# A nanobody against an archaeal SCP domain

The target was an SCP domain-containing protein from a Candidatus Woesearchaeota archaeon.

Target: MAFYDSDKHLIPIMMQLIAENVGEKTYDFELARECSRHAVRMSHIGECFSSDAFSFIGVPENVLSEIIFDGDFVGTAEKIVERLLSSPKHRNKIEQYPIIGIGTSVGYGLCGETRLYVVQRFRC

Starting nanobody: QVQLVESGGGLVQAGGSLRLSCAASGFTLSEHSPYWYRQAPGKEREWVAAIYVLRKTIEYADSVKGRFTISRDNAKNTVYLQMNSLKPEDTAVYYCYVVSAEDYWGQGTQVTVSA

Predicted complex (target, then binder):
Amino acid sequence: MAFYDSDKHLIPIMMQLIAENVGEKTYDFELARECSRHAVRMSHIGECFSSDAFSFIGVPENVLSEIIFDGDFVGTAEKIVERLLSSPKHRNKIEQYPIIGIGTSVGYGLCGETRLYVVQRFRC
Amino acid sequence: QVQLVESGGGLVQAGGSLRLSCAASGFTLSEHSPYWYRQAPGKEREWVAAIYVLRKTIEYADSVKGRFTISRDNAKNTVYLQMNSLKPEDTAVYYCYVVSAEDYWGQGTQVTVSA
């Protein structure tokens, strides 16, 4: 459905929010592709989990999901970034690394709610 | 120790007004985006309004634009929802929500709009 195709438009919004609130990052498309693959895995299962649950990747990573409410799709990107920056574990990775990739996928949570699944990976 | 407490709900006739309050304790509200959501009986919870601190903007659901105003008083650590020109379809439990590392929800306040 066209709604699910529009979740990729949230990535530039997240990048701009990060730049304005933390600092400019270089976007790495290869990291982003791998993030997208993992976001798809999480969205199919309906839970967040580290990529290391399948195999050790050795790359700094943030994973999370957020409920998508009707009428608040763009606000979901704000909530994701605000939640990441409010968590020392997640914020420290965003602050520490200059290069980032982001991947997203829309799926259903364990209670059937529509959720956005997000993966960030980082490097020097 | 973190709490959000809503108040100000009640019964009002169509065309009337109510002002909801959400008092925050255990954290500094001005550093977070406050949201109002509502849930009518038998329906999904829906977004109403937010103050987005990262984007520095205020947004409303289409169904309430021009009738509702979200605001906050940082000195009182409180966010408000001024609801004017109320309609029966605005009848719902209204919830305050704040984004942080964890989800913080209030317990809700009932708003009932009679025809």

Both chains are numbered sequentially, without an antibody numbering scheme. Binding was never measured; every structure and effect described here was computed.

The nanobody lay along the target helix carrying E78, K79, E82 and R83. CDR2 gathered around target E78, CDR1 met K79 and E82, and CDR3 reached R83. Framework residues Y37, R45, W47 and W105 covered the target loop from F69 to D72. Each mutant was built on, and compared with, the best design so far, called the template. Mutations always refer to the nanobody.

## CDR1 and its neighbors on the helix

S33->V in CDR1 was strongly disfavored by the calculation. Serine had hydrogen-bonded to target E82 through both side chain and backbone, and the mutant had no reliable pose. Valine probably failed by placing a branched hydrocarbon where the carboxylate needed a hydroxyl.

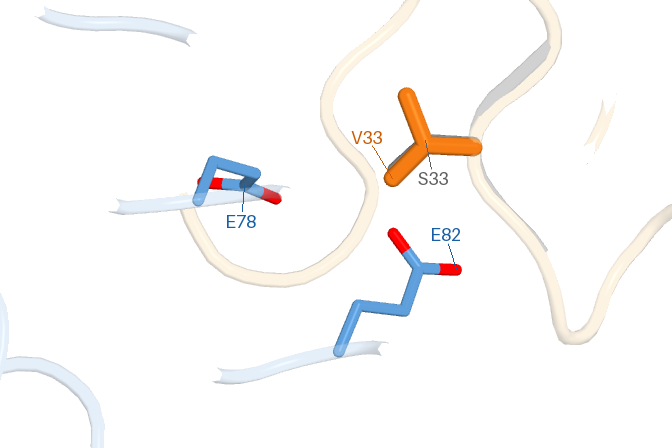
S33->V overlaid on the template pose near target E78 and E82, with the old side chain gray, the new one orange and target residues blue. Throughout, dashed lines are the polar contacts of just the one model drawn; the text counts only contacts that most of the models share.

With Y52->G + S100->T, predicted affinity was far lower. Y52 in CDR2 had lain against target G75 and E78 and hydrogen-bonded to D72, while the S100 backbone in CDR3 bonded to target R83. No dependable complex emerged. Losing the ring was a plausible cause, though the mutations were not separated.

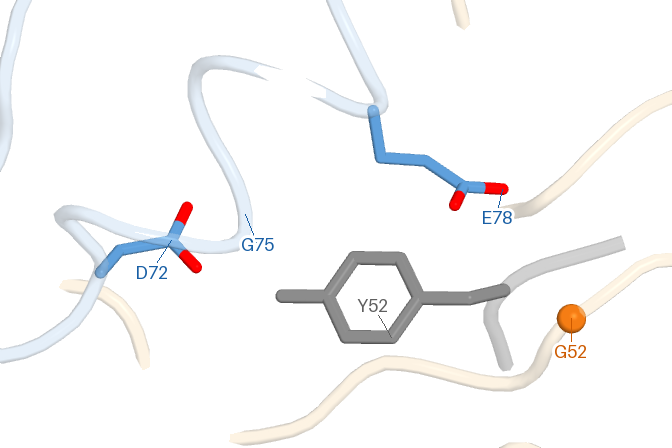
Y52->G overlaid on the template pose, with target D72, G75 and E78.

E102->K in CDR3 left predicted affinity essentially unchanged. Either side chain only grazed target R83, which may explain why reversing the charge mattered so little. The template was retained.

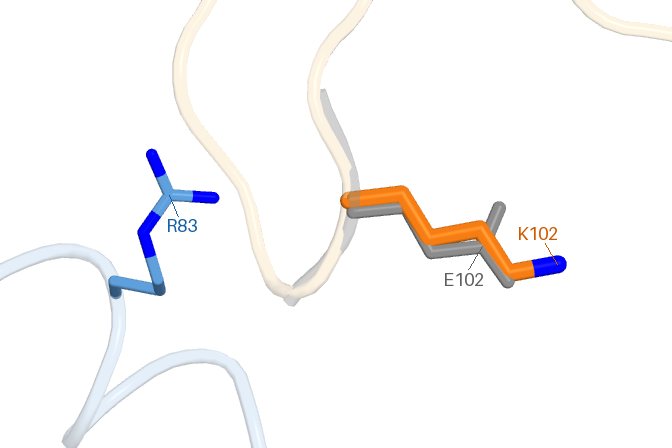
E102->K beside target R83.

The calculation heavily disfavored S33->E + S100->I. The serines had bonded to target E82 and R83, respectively, and the mutant could not be placed with confidence. Glutamate may have repelled E82, but the bulkier isoleucine could also have contributed.

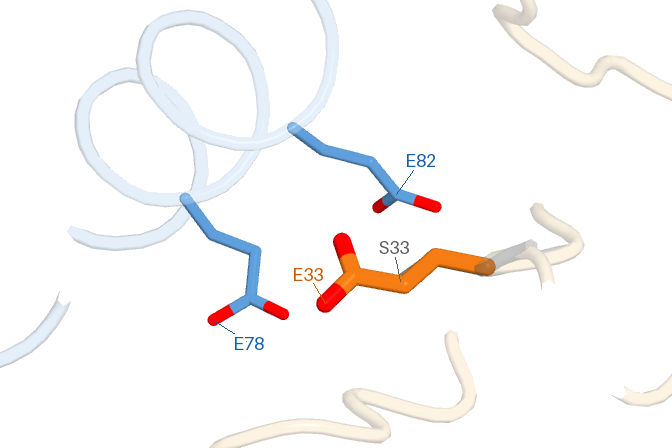
S33->E overlaid on the template pose, with target E78 and E82.

Y35->D in CDR1 gave much lower predicted affinity. Tyrosine had rested against target K79, and aspartate yielded no credible pose. Although an acid might seem to suit lysine, it probably lacked the reach and brought negative charge close to target D72 and E78.

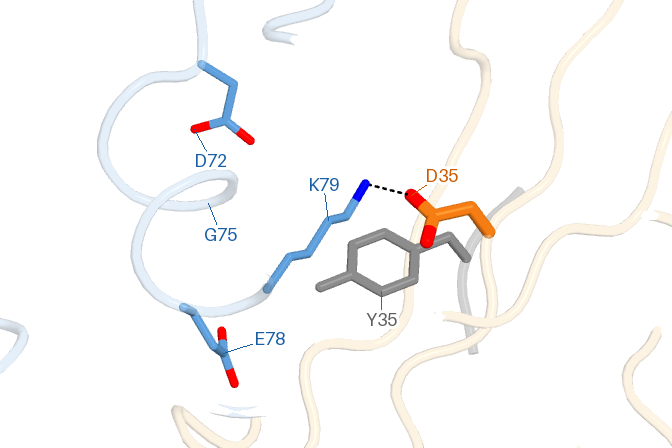
Y35->D among target D72, G75, E78 and K79.

Y35->R was favored by the calculation and became the template. Arginine kept the packing against target K79 and added a salt bridge to E82, suggesting that a long, positive side chain suited this largely acidic patch. Nanobody Y37 gained packing on target D72, while hydrogen bonds from Y37, V53 and Y97 to the helix were lost.

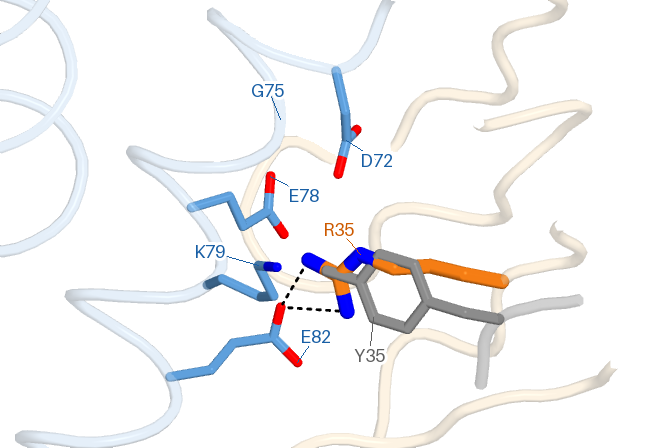
Y35->R among target D72, G75, E78, K79 and E82.

## CDR2 and CDR3 along the helix

Predicted affinity fell sharply with R55->G + D103->G. R55 in CDR2 had touched target L17 and formed a salt bridge with E78; D103 in CDR3 had paired with target R83, despite lying near the like-charged E66. The mutant lacked a convincing pose. Glycine removed both side chains and may have loosened the loops, leaving neither mutation individually accountable.

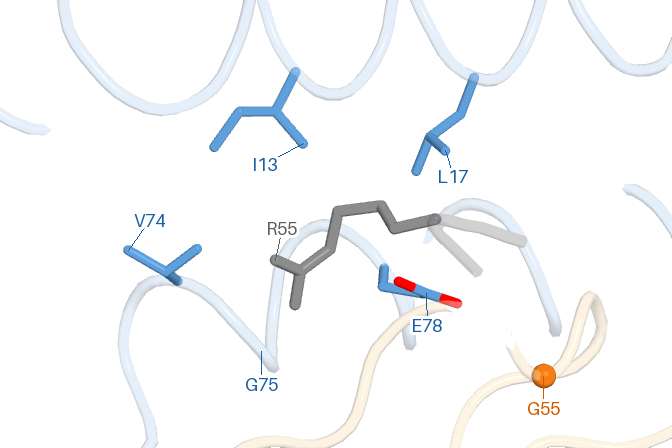
R55->G overlaid on the template pose, with target I13, L17, V74, G75 and E78.

L54->S in CDR2 was strongly disfavored in the calculation. Leucine had nestled against target E78, V81 and E82, with its backbone bonded to E78. Serine gave no trustworthy pose, presumably because it was too small and polar to cover that surface.

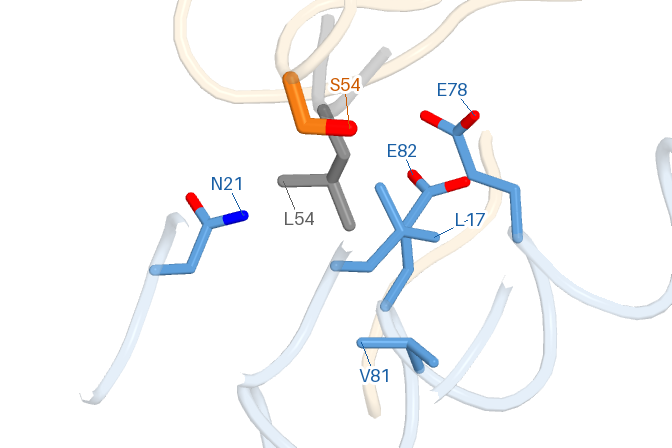
L54->S overlaid on the template pose, with target L17, N21, E78, V81 and E82.

The calculation was indifferent to the neighboring V53->R, which was not kept. Arginine, like valine, scarcely brushed target E78. Adding positive charge near an acid evidently did little without a direct pairing.

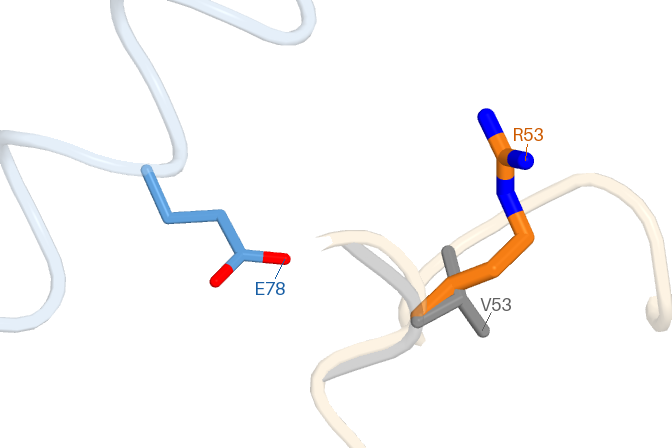
V53->R beside target E78.

For V99->I in CDR3, predicted affinity dropped steeply. Valine had fitted among target K79, E82 and R83, whereas isoleucine produced no well-defined complex. That one extra methylene cost so much suggested a tight space between these long side chains.

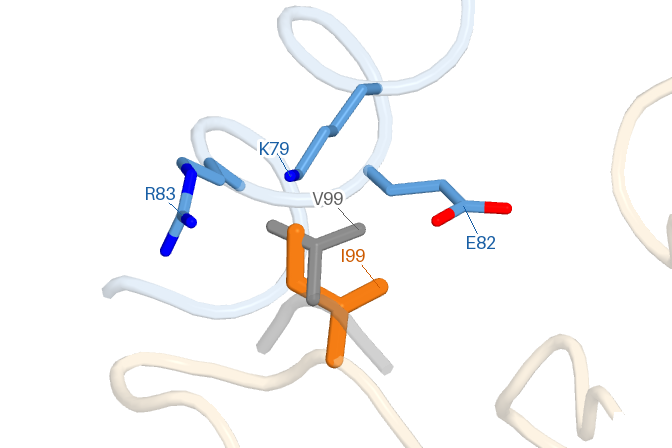
V99->I with target K79, E82 and R83.

L54->I + V99->Y also came out far lower in predicted affinity. L54 had packed against target E78, V81 and E82, and V99 against K79, E82 and R83; the mutant's placement was uncertain. Tyrosine fitted the idea of crowding at 99, but the effect of altered branching at 54 could not be judged separately.

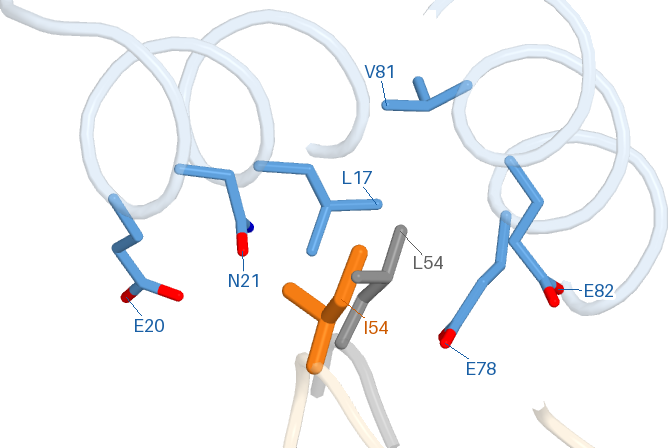
L54->I overlaid on the template pose, with target L17, E20, N21, E78, V81 and E82.

R35->Y + R55->L was heavily disfavored by the calculation. Tyrosine still touched target K79, and leucine still packed on L17 and E78, adding a backbone bond to E78. However, the salt bridges from 35 to target E82 and from 55 to E78 both disappeared, as did the backbone bond between nanobody W47 and target D70. Undoing the earlier gain at 35 probably explained part of the decline, leaving leucine's share unclear.

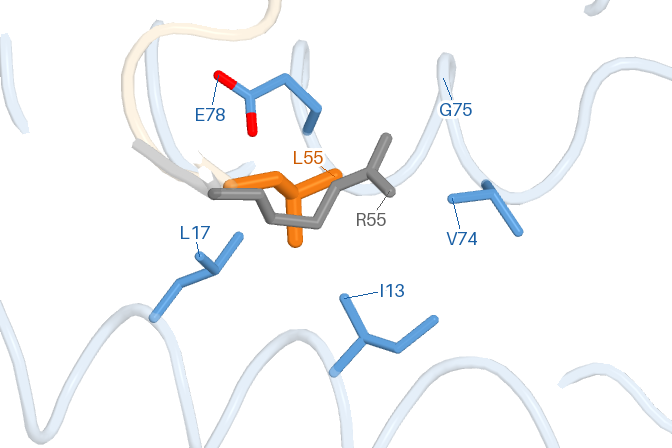
R55->L with target I13, L17, V74, G75 and E78.

## The CDR3 tip and the CDR2 edge

A101->V in CDR3 raised predicted affinity and was carried forward with R35. Alanine's backbone bond to target R83 gave way to valine packing on S86. In CDR2, V53 regained its backbone bond to target E78 and L54 reached N21, while R35 lost its packing on K79 and Y37 left D72. The gain may therefore have reflected a small shift across the whole interface.

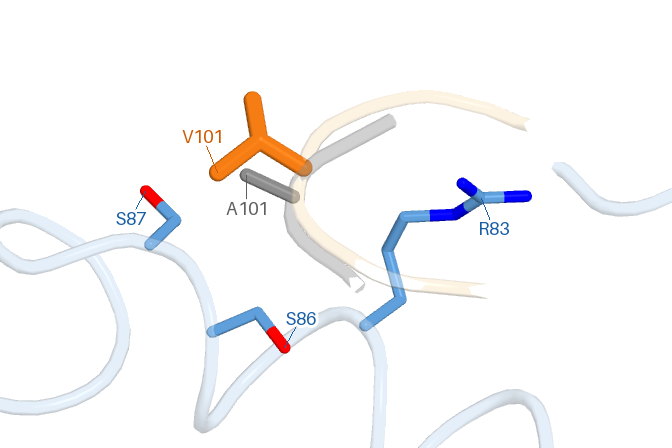
A101->V with target R83, S86 and S87.

With Y52->R + V99->I, predicted affinity was much lower. Arginine traded the ring's packing on target G75 and E78 for a salt bridge to E78. Isoleucine kept target K79 and E82 but lost R83, and nanobody S33 lost its hydrogen bond to E78 and backbone bond to E82. Since V99->I had already been costly alone, this mutant said little about arginine.

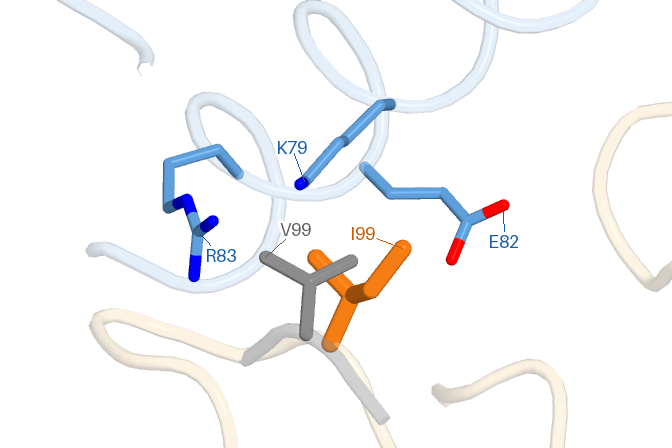
V99->I shown against target K79, E82 and R83.

The calculation strongly disfavored S33->R + V101->Y. S33 had bonded to target E78 and E82, and V101 had rested on S86. No reliable pose remained. Either larger residue might have crowded the helix, even with arginine's complementary charge.

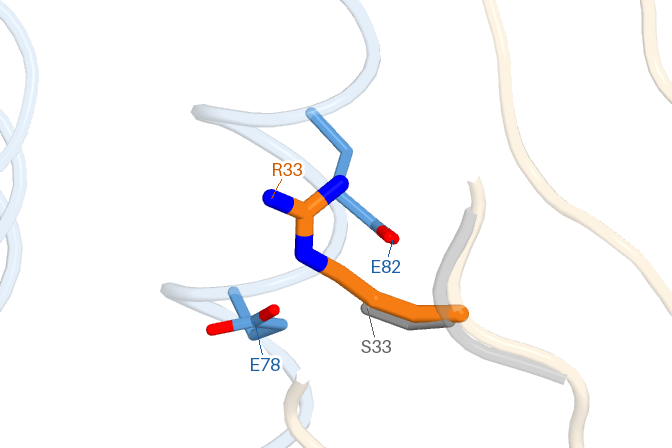
S33->R overlaid on the template pose, with target E78 and E82.

Y52->R + V101->A brought a large fall in predicted affinity. Arginine formed salt bridges with target D72 and E78 but no longer covered G75, and alanine made only glancing contact with R83 and S86. Backbone bonds from nanobody R55 to target E78 and from E102 to R83 were also lost. The charge pairs apparently could not make up for these losses, perhaps because a flat ring fitted better over glycine.

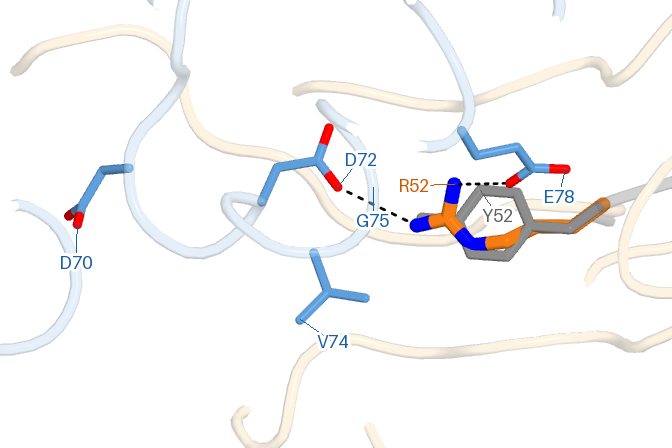
Y52->R with target D70, D72, V74, G75 and E78.

R55->M + V101->A was favored by the calculation and became the template. By this stage R55 had no salt bridge, instead packing on target L17 and V74 with a backbone bond to E78. Methionine kept these contacts and added packing on E78, while alanine recovered its backbone bond to target R83. Nanobody W47 gained packing on target G71 and D72, and Y52 bonded to D72, although L54 lost N21.

This mutant differed from the earlier Y35->R template only at 55, so methionine appeared responsible for the advance over that design. Its flexible, uncharged chain probably suited the hydrophobic patch. Its tolerance of A101 also pointed to Y52->R as the main liability in the preceding mutant.

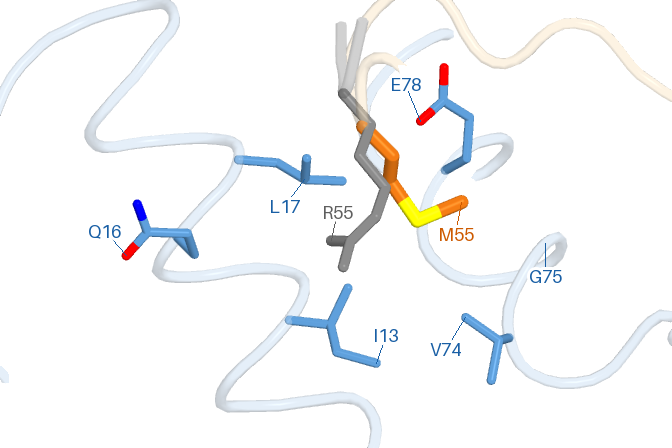
R55->M with target I13, Q16, L17, V74, G75 and E78.

## The interface as a whole

The best design carried Y35->R + R55->M, with 101 back at alanine. It had a confidently modelled interface and far higher predicted affinity than the start.

Final nanobody: QVQLVESGGGLVQAGGSLRLSCAASGFTLSEHSPRWYRQAPGKEREWVAAIYVLMKTIEYADSVKGRFTISRDNAKNTVYLQMNSLKPEDTAVYYCYVVSAEDYWGQGTQVTVSA

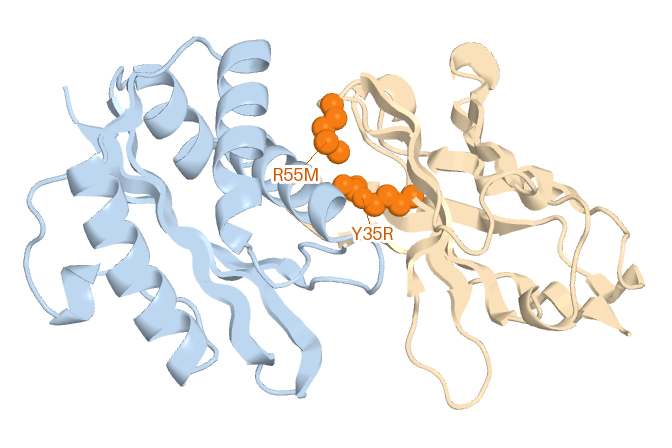
The final complex, with the target pale blue, the nanobody pale orange and side chains differing from the start as orange spheres.

The predictions favored a close fit around the target helix from E78 to R83: a small hydrogen-bonding serine at 33, arginine at 35 pairing with target E82, and a compact valine at 99. In CDR2, they favored tyrosine at 52 over target G75, leucine at 54 against V81, and methionine at 55 against L17 and V74. Backbone bonds from CDR2 to target E78 and from CDR3 to R83, the salt bridge from nanobody D103, and framework packing on target F69 to D72 completed the interface. Position 101 accommodated alanine or valine, while 53 and 102 tolerated the charged substitutions tried.

The calculations argued against replacing S33, putting an acid at 35, shrinking L54 to a polar residue or enlarging V99. They also suggested against trading the ring at 52 for charge, even where that created salt bridges.